Q: Let's begin with the two sequences, the target being a DUF7344 domain-containing protein from Halobacteria and the binder a 94-residue minibinder.
Target: MLDSSTLFDLLGERNRRRLLLLLCEEESVTVPDGLRTRGATAREDSGALGANPEDERGSDQLTLRLRHCHLPKLEEEGLVRWDREAGTVTRGPRFASVEPALELIAANPEKFPGDLL
Starting binder: NELEEDIEEFEEFRERFKKSGIEGKIKEFAEFYDVDEEELRERSSDEALAGFMALMNIAAGQMLEAGYTLKEVKETIRELVEAYFEIVEERRRR

Here is the predicted structure of the unmutated complex.
């Protein structure tokens, strides 16, 4: 059984929330590229400039945190399945436990500050 | 100020919630947001409810940071509880 305290910690980090939200709509997400493209659709889209070295360095930090922190945590709790070689992430056996709540949030963006999404 | 008092009340609730097992978390959630505890238990499983409650508490905190009053937050969470059960029931009909 997923402990609510563990879920609170897992869902408190924006990139884990964004990945789970993407998995509500997608069969698989390529990490980090798929997460960067869709998770960056918020108005902080500096990728349009493309040449900023800090953006590239920030992307490397995201990749490291995803592979070494976030995906292991999500996989451990059964929320995702992670194919490390392909770099793809799919819904895990316990994803259904959070899916209705994630769908609710996605359907009601006007009720939430932008940081949640 | 008023916002600071609302944040303190929410943080006290969050601490009680965090310390509780699943049974206590449901009671704290229901009491804080003024929703029916028995309805929560009957209309969802403990595992699904745990995820829902966690997300609602995160959303509530972000609303307070954005300047909503605790009263507005509680009203919004109550609306979302009803919408959540509609989604859960819709999935059961499959």
């Amino acid at each position: 059984m997923l402990d609510s305290s563990t879920l609170f910690d897992l869902l408190g980090e924006r990139n884990r929330r964004r990945l789970l939200l993407l998995l509500c709509e997608e069969e698989s997400v390529t990490v980090p590229d798929g997460l960067r493209t869709r998770g960056a659709t918020a108005r902080e889209d500096s990728g349009a400039l493309g040449a900023n070295p800090e953006d590239e360095r920030g992307s490397d930090q995201l990749t490291l945190r995803l592979r070494h922190c976030h995906l292991p945590k999500l996989e451990e709790e059964g929320l995702v399945r992670w194919d490390r070689e392909a770099g793809t992430v799919t819904r895990g056996p316990r994803f259904a436990s959070v899916e209705p709540a994630l769908e609710l949030i996605a359907a009601n963006p006007e009720k939430f500050p932008g940081d949640l999404l | 100020n008023e916002l600071e008092e609302d944040i303190e009340e929410f943080e006290e609730f969050r601490e009680r919630f965090k310390k509780s097992g699943i049974e206590g978390k449901i009671k704290e959630f229901a009491e804080f947001y003024d929703v029916d505890e028995e309805e929560l238990r009957e209309r969802s499983s403990d595992e699904a409810l745990a995820g829902f409650m966690a997300l609602m508490n995160i959303a509530a905190g972000q609303m307070l940071e954005a300047g909503y009053t605790l009263k507005e937050v509680k009203e919004t969470i109550r609306e979302l509880v009803e919408a959540y059960f509609e989604i859960v029931e819709e999935r059961r009909r499959r």
What does the site look like?

A: It is mostly helical. The target offers greasy residues (F8, L11, A101, L104, I105, F112), with charges around them: R94, E99, E103, K111 and D115. The binder lays helices 4 and 5 across this surface, while its helix 2 reaches the target's S4. The structures are computed, and so is each reported effect, which rests on how good the modelled interface looks; nothing here is measured.

Q: First mutant: D46Y with L80I. D46, on helix 4, has no steady target contact; L80, on helix 5, sits against the target's L104, N108, K111 and F112. Is this a stronger binder than the running best, or a weaker one?

A: A much weaker one, by prediction, so the starting design stays. The model no longer places either new side chain confidently. Isoleucine is as greasy as leucine but differently shaped, which may matter at 80, though Y46 could equally be to blame.

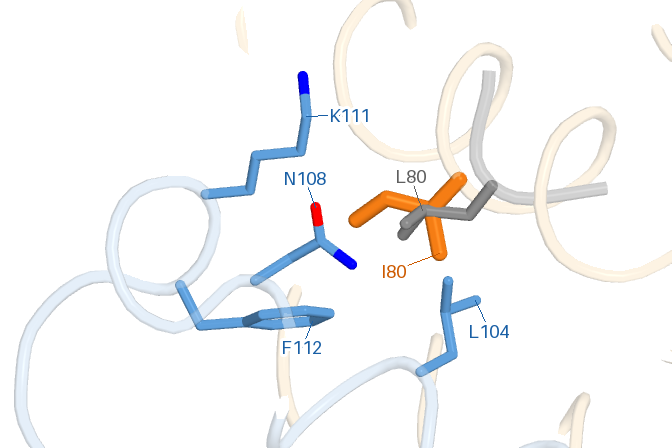
Close-up of L80I, with the old side chain in gray, the new one in orange and the target's L104, N108, K111 and F112 in blue. The close-ups each come from a single predicted structure, whose polar contacts are dashed; the discussion ignores those that don't recur across predictions.

Q: Next, R91F alone. R91, near the end of helix 5, lies along the target's E99 and forms salt bridges with E99 and E103. If it were made, would you call the result stronger or weaker?

A: Neither; the predicted binding is comparable, and the substitution is not carried forward. F91 gives up both salt bridges but rests against the target's E99, P100 and E103. Contact with the proline probably offsets the lost charge pairing.

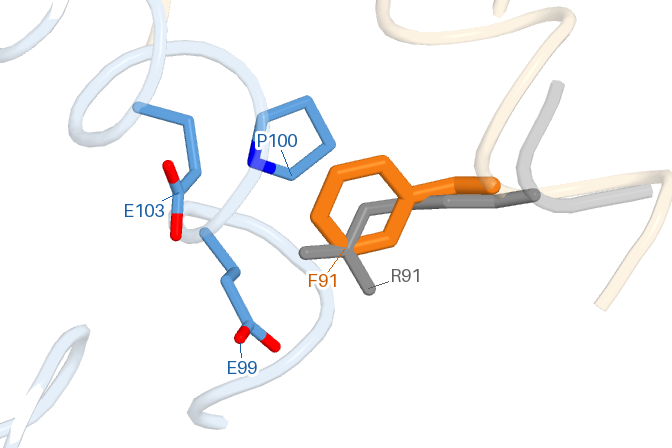
Close-up of R91F beside the target's E99, P100 and E103.

Q: Now A54L plus L55R, neighbours on helix 4. A54 touches the target's F8, and L55 nestles among L11, A101 and I105. Assuming this mutant were built, would it beat the running best?

A: Probably not; it is predicted to fall far short, and the running best is unchanged. The binding pose is no longer confident. A charged arginine in a greasy setting is a likely problem, but the bulkier L54 arrives with it, so the blame can't be divided.

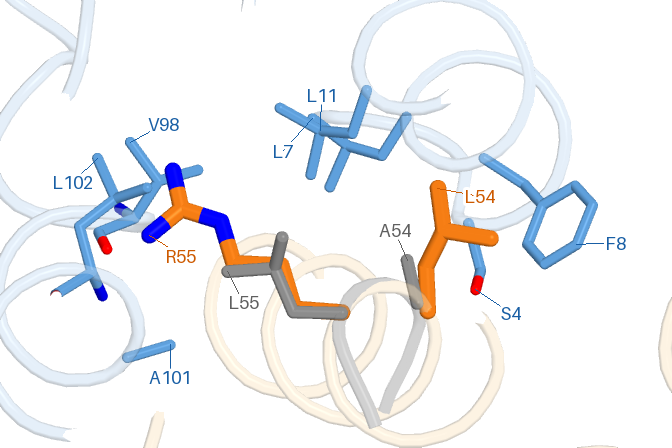
Close-up of A54L and L55R, laid onto the earlier design's pose, with the target's F8, L11, A101 and L102 among the residues drawn.

Q: Then R14K with L80E. R14, on helix 1, only grazes the target's F8; L80 has the contacts you heard about, with L104, N108, K111 and F112. Affinity-enhancing, affinity-reducing or neutral?

A: Affinity-reducing, and strongly so, in the prediction; neither substitution is kept. No reliable placement survives. Glutamate could in principle pair with the target's K111, but its charge probably suits L104 and F112 badly. R14K is the milder change, though it isn't tested separately.

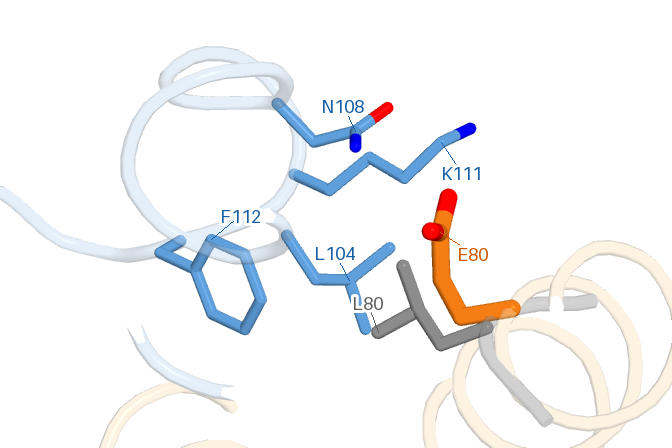
Close-up of L80E, laid onto the earlier design's pose, with the target's L104, N108, K111 and F112.

Q: How about T76W and E79W, both on helix 5? T76 brushes the target's K111, and E79 makes a salt bridge with that same lysine. Would this mutant be a stronger binder or a weaker one?

A: Far weaker, as modelled, and the running best stands. The docked arrangement is lost. Tryptophan at 79 cannot replace the negative charge facing K111, and two large rings may also crowd the site; the pair doesn't show which matters more.

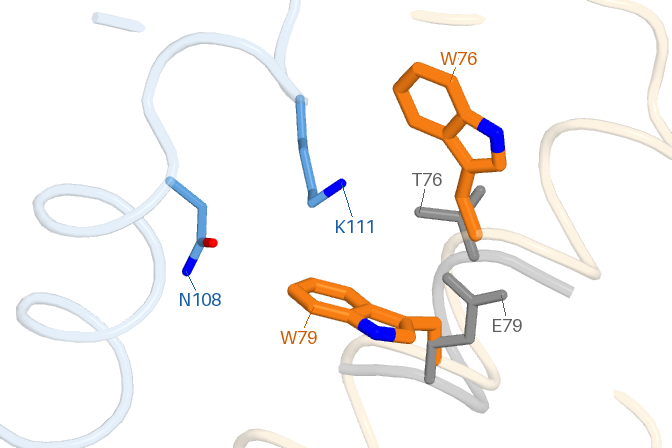
Close-up of T76W and E79W near the target's N108 and K111.

Q: A set of four: A48N, Q62S, L80F and A83M. On helix 4, A48 grazes the target's S97 and Q62 skims R17, P113, D115 and L116. On helix 5, L80 has its usual four contacts and A83 lightly touches L104. Stronger or weaker, if made?

A: Neither; it is predicted to be about equal, so the set is not adopted. F80 keeps L104, K111 and F112 but loses N108, M83 gains a firmer hold on L104, and S62 meets P113. Elsewhere, E47, N57 and Y84 each lose a contact. Gains and losses seem to balance, and phenylalanine looks tolerable at 80 in this company.

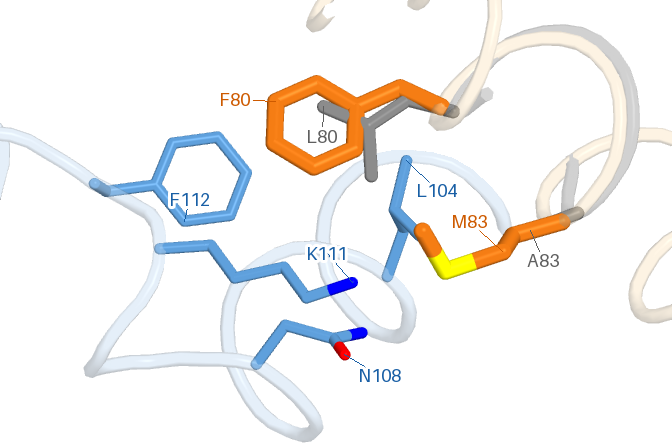
Close-up of L80F and A83M with the target's L104, N108, K111 and F112.

Q: Another four: K25E, L55M, I58T and T76A. K25, on helix 2, touches the target's S4. On helix 4, L55 reaches L11, A101 and I105, while I58 reaches F8 and L11. T76 just meets K111. Would it beat the running best?

A: Most likely not; the prediction is far worse, and all four are dropped. The model loses its confident pose. I58T swaps a greasy side chain for a smaller, more polar one beside F8 and L11, a plausible weakness, but four simultaneous changes hide the cause.

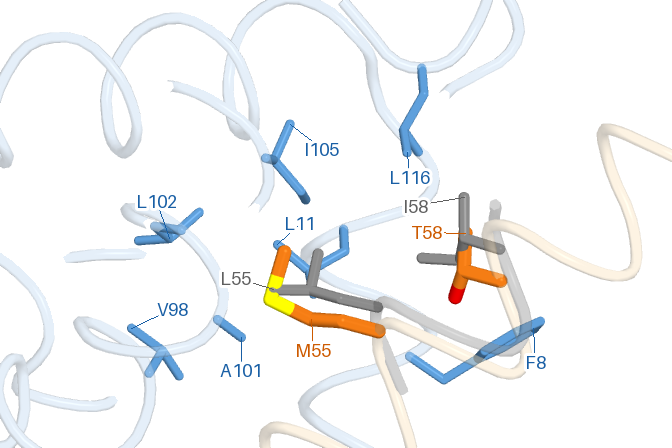
Close-up of L55M and I58T, with the target's F8, L11, A101 and I105 among the residues drawn.

Q: Next, A50R with Y84M. A50, on helix 4, sits by the target's S4; Y84, on helix 5, covers P100 and A101. How would you classify this mutant?

A: As strongly affinity-reducing, on the predictions, so the running best remains. Neither new side chain has a trustworthy position. Arginine is much larger than the alanine beside S4, and methionine lacks the aromatic ring that faced P100; either could contribute.

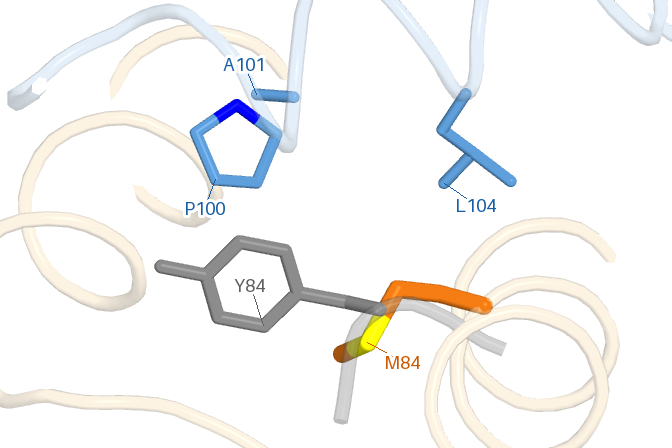
Close-up of Y84M with the target's P100, A101 and L104.

Q: A single substitution now, L55Y. This is the helix 4 leucine touching the target's L11, A101 and I105. Which describes it better, stronger or weaker?

A: Weaker, by prediction, and it is not kept. Confidence in the pose goes too. With nothing else altered, the effect belongs to this position: tyrosine's larger ring and polar hydroxyl probably fit that greasy spot less well than leucine.

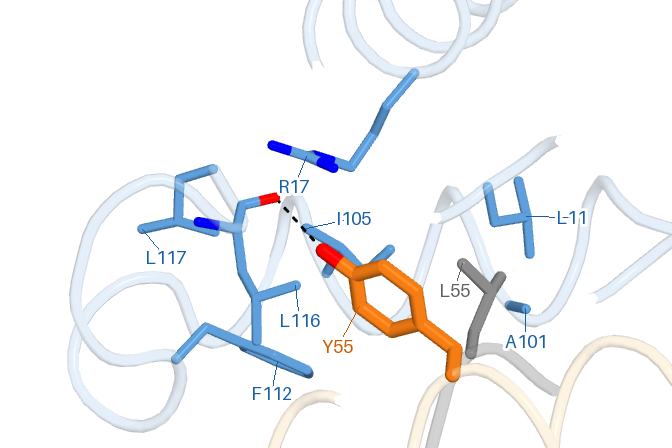
Close-up of L55Y, with the target's L11, A101 and I105 among the residues drawn.

Q: Another single one, G51A. G51, on helix 4, lightly touches the target's L7, L11 and V98. Would the result be stronger or weaker?

A: Stronger, in the prediction, and A51 is carried forward. It now rests on the target's V98. Nearby, E47 gains a hydrogen bond to S97, M56 meets L104 and R91 meets P100, though N57 loses F8. Alanine adds a small greasy contact, and it also generally favours a helix more than glycine does.

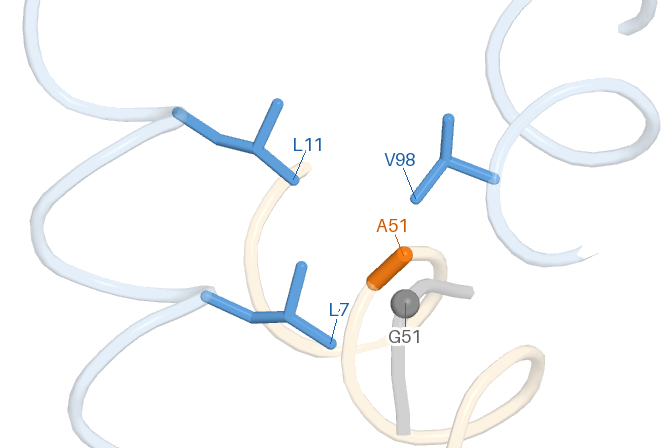
Close-up of G51A with the target's L7, L11 and V98.

Q: With A51 in place, take A51V, A54L, Y68T and Y84D together. A51 touches the target's V98, A54 touches F8, and Y84 covers P100 and A101. Y68, in a loop, has no steady contact. Would this beat the running best?

A: Probably not; it is expected to fall far short, and the version with A51 stays. The pose is again uncertain. Y84D puts a charge where an aromatic ring met P100 and A101, a likely cost, but the added bulk at 51 and 54 may also hurt.

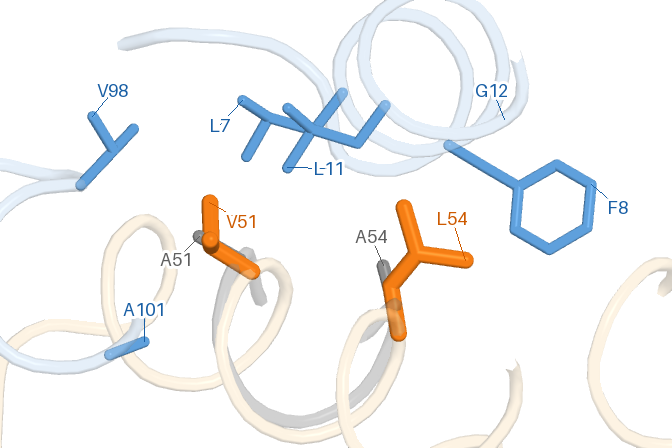
Close-up of A51V and A54L, with the target's F8, L11, V98 and A101 among the residues drawn.

Q: Now R14E, E47R, L55M and A83M. R14 grazes the target's F8; E47 touches L2 and S97, pairs with R94 by charge and hydrogen-bonds to S97. L55 holds L11, A101 and I105, and A83 brushes L104. Enhancing, reducing or neutral?

A: Affinity-reducing, as predicted, so nothing changes in the running best. The pose survives here. R47 finds a salt bridge with the target's E77 but now lies against R94, a like charge, which may be costly. M55 keeps L11 and I105 but loses A101, M83 gains L104 and K111, and E14 has no steady contact. The shares can't be separated.

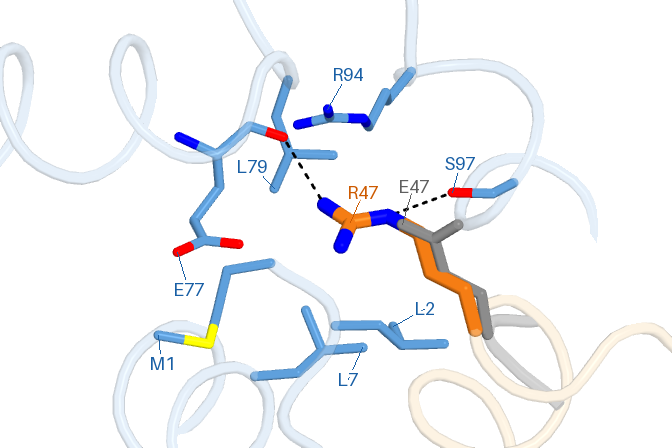
Close-up of E47R, with the target's L2, E77, R94 and S97 among the residues drawn.

Q: What of F52W with E79P? F52, on helix 4, rests on the target's L104, and E79, on helix 5, has its salt bridge with K111. Stronger or weaker than the running best?

A: Weaker, the model suggests, and the pair is set aside. W52 holds L104 and adds A101, yet P79 has no steady contact. Losing the charge pair with K111, and placing a proline within a helix, are the likelier faults, though F52W isn't cleared by this.

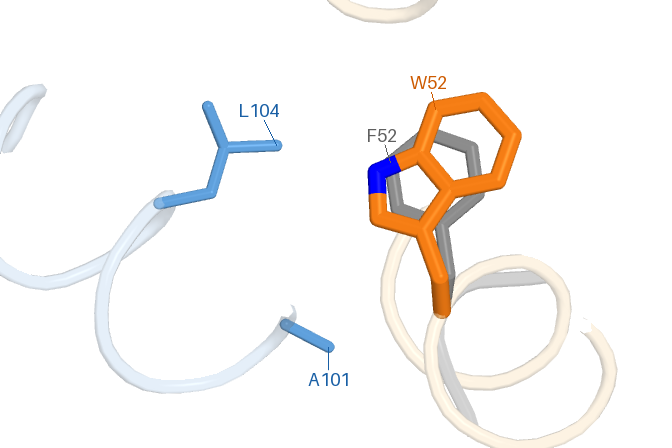
Close-up of F52W with the target's A101 and L104.

Q: Then L80V and Y84G, both on helix 5. L80 contacts the target's L104, N108, K111 and F112; Y84 contacts P100 and A101. If made, stronger or weaker?

A: Much weaker, by prediction, and the running best holds. No dependable pose remains. Both substitutions shrink a side chain that covers the target, so lost greasy contact is a reasonable inference, shared between them.

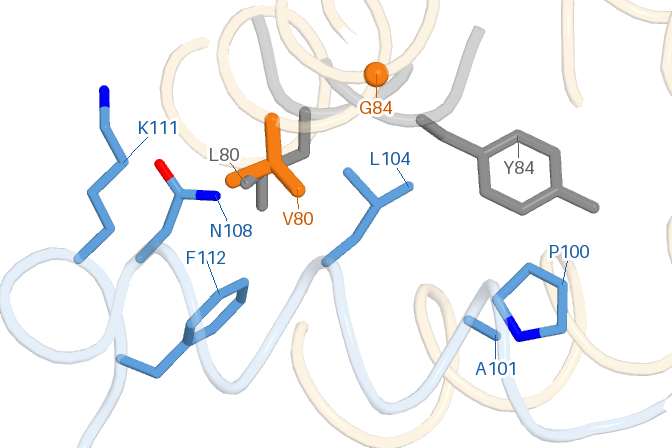
Close-up of L80V and Y84G, with the target's P100, A101, L104 and F112 among the residues drawn.

Q: Moving to the other edge: K18L, on helix 1, and K25Q, on helix 2. K18 barely meets the target's S5, and K25 touches S4. Would this mutant beat the running best?

A: Most likely, yes; it is predicted to be better, and both substitutions are carried forward. L18 settles against the target's S5 and F8, with its backbone hydrogen-bonding to S5, and Q25 hydrogen-bonds to S5. R14 and F17 also gain contacts, with F8 and S4. A greasy residue near F8 and an uncharged polar one near serine both make sense, but they are tested only together.

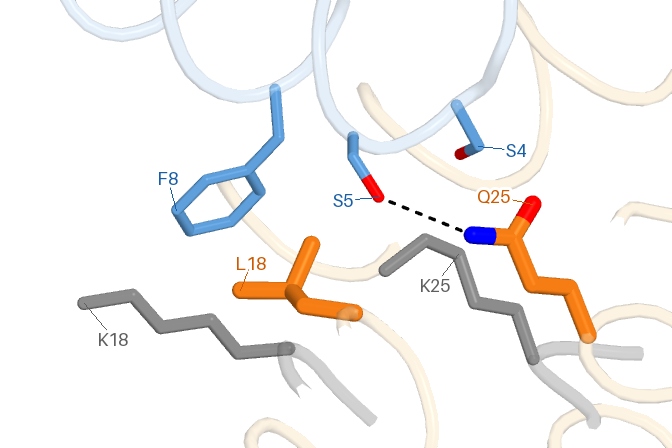
Close-up of K18L and K25Q with the target's S4, S5 and F8.

Q: On that background, I22Y, A48E, Y84F and R91F. I22, on helix 2, has no steady contact, and A48 grazes the target's S97. Y84 touches P100; R91 touches E99 and P100 and has salt bridges with E99 and E103. How would you classify it?

A: Affinity-enhancing, on the predictions, and all four become part of the running best. Y22 reaches the target's M1, E48 reaches P100, F84 covers P100 and A101, and F91 lies against E99, P100 and E103. More aromatic contact around P100 is a likely help. R91F alone was neutral earlier, so the gain can't simply be credited to it.

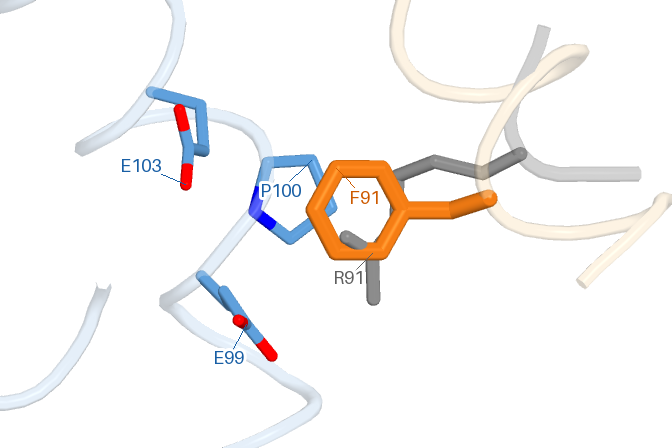
Close-up of R91F with the target's E99, P100 and E103.

Q: Next, E47M with F52E, both on helix 4. E47 touches the target's M1 and S97 and has a salt bridge with R94; F52 rests on L104. Is it a stronger binder or a weaker one?

A: A weaker one, as modelled, so E47 and F52 stay. M47 touches L2, R94 and S97 without the charge pairing, while E52 only skims A101 and L104. A negative charge in place of a greasy ring there is probably unfavourable, as is the lost salt bridge; the two effects are mixed.

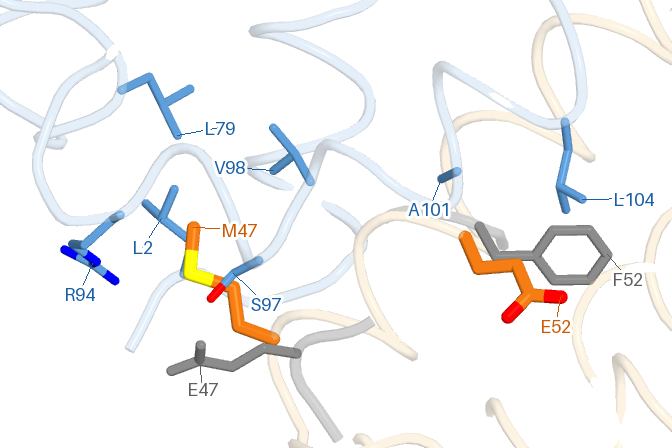
Close-up of E47M and F52E, with the target's R94, S97, A101 and L104 among the residues drawn.

Q: And D46A with Q62M, also on helix 4? D46 touches the target's M1. Q62 touches L116, and its side chain hydrogen-bonds to that residue's backbone. Stronger or weaker, if made?

A: Stronger, by prediction, and both are carried forward. A46 merely grazes M1, while M62 lies against D115 and L116. Methionine gives up the hydrogen bond but suits greasy L116, a plausible source of the gain, though D46A came along with it.

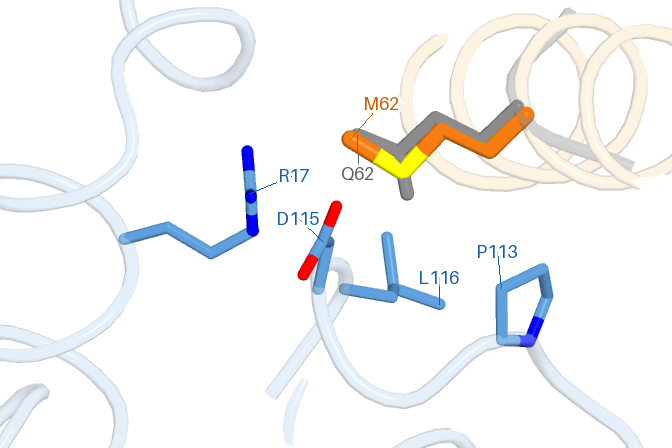
Close-up of Q62M with the target's R17, P113, D115 and L116.

Q: So where does the binder end up?

A: This last mutant is the best overall, predicted to be far better than the start. It carries K18L, I22Y, K25Q, D46A, A48E, G51A, Q62M, Y84F and R91F.
Final binder: NELEEDIEEFEEFRERFLKSGYEGQIKEFAEFYDVDEEELRERSSAEELAAFMALMNIAAGMMLEAGYTLKEVKETIRELVEAFFEIVEEFRRR

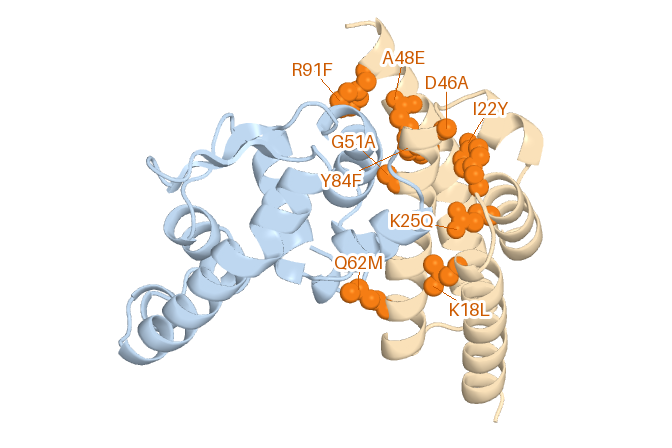
The whole final complex, with the target in pale blue, the binder in pale orange and the side chains that differ from the start as orange spheres.

Q: What, then, does this target want from a binder?

A: The predictions favor a greasy centre on helices 4 and 5. Leucine at 55 meets the target's L11 and A101, and the tyrosine tested there alone did worse. I58 faces F8 and L11, and F52 and L80 cover L104. At 80, phenylalanine was tolerated in a mixed set, while isoleucine, valine and glutamate all appeared in much weaker pairs. Near P100, aromatics at 84 and 91 look favorable, although R91F alone made no difference.

Small residues suit the close-packed stretch of helix 4: alanine at 51 beat glycine on its own, and alanine stays at 50 and 54, where larger replacements appeared only in losing combinations. At the edges, L18 by F8, Q25 by S5 and M62 by L116 are favored, each with the doubt that it arrived with company.

Charge is best kept where it has a partner: E79 opposite the target's K111, and an acid at 47 near R94 and S97. The changes to avoid are charges set among the greasy contacts, bulk at the small positions, and proline in helix 5. Most of those warnings come from combined substitutions, so they are leanings rather than rules.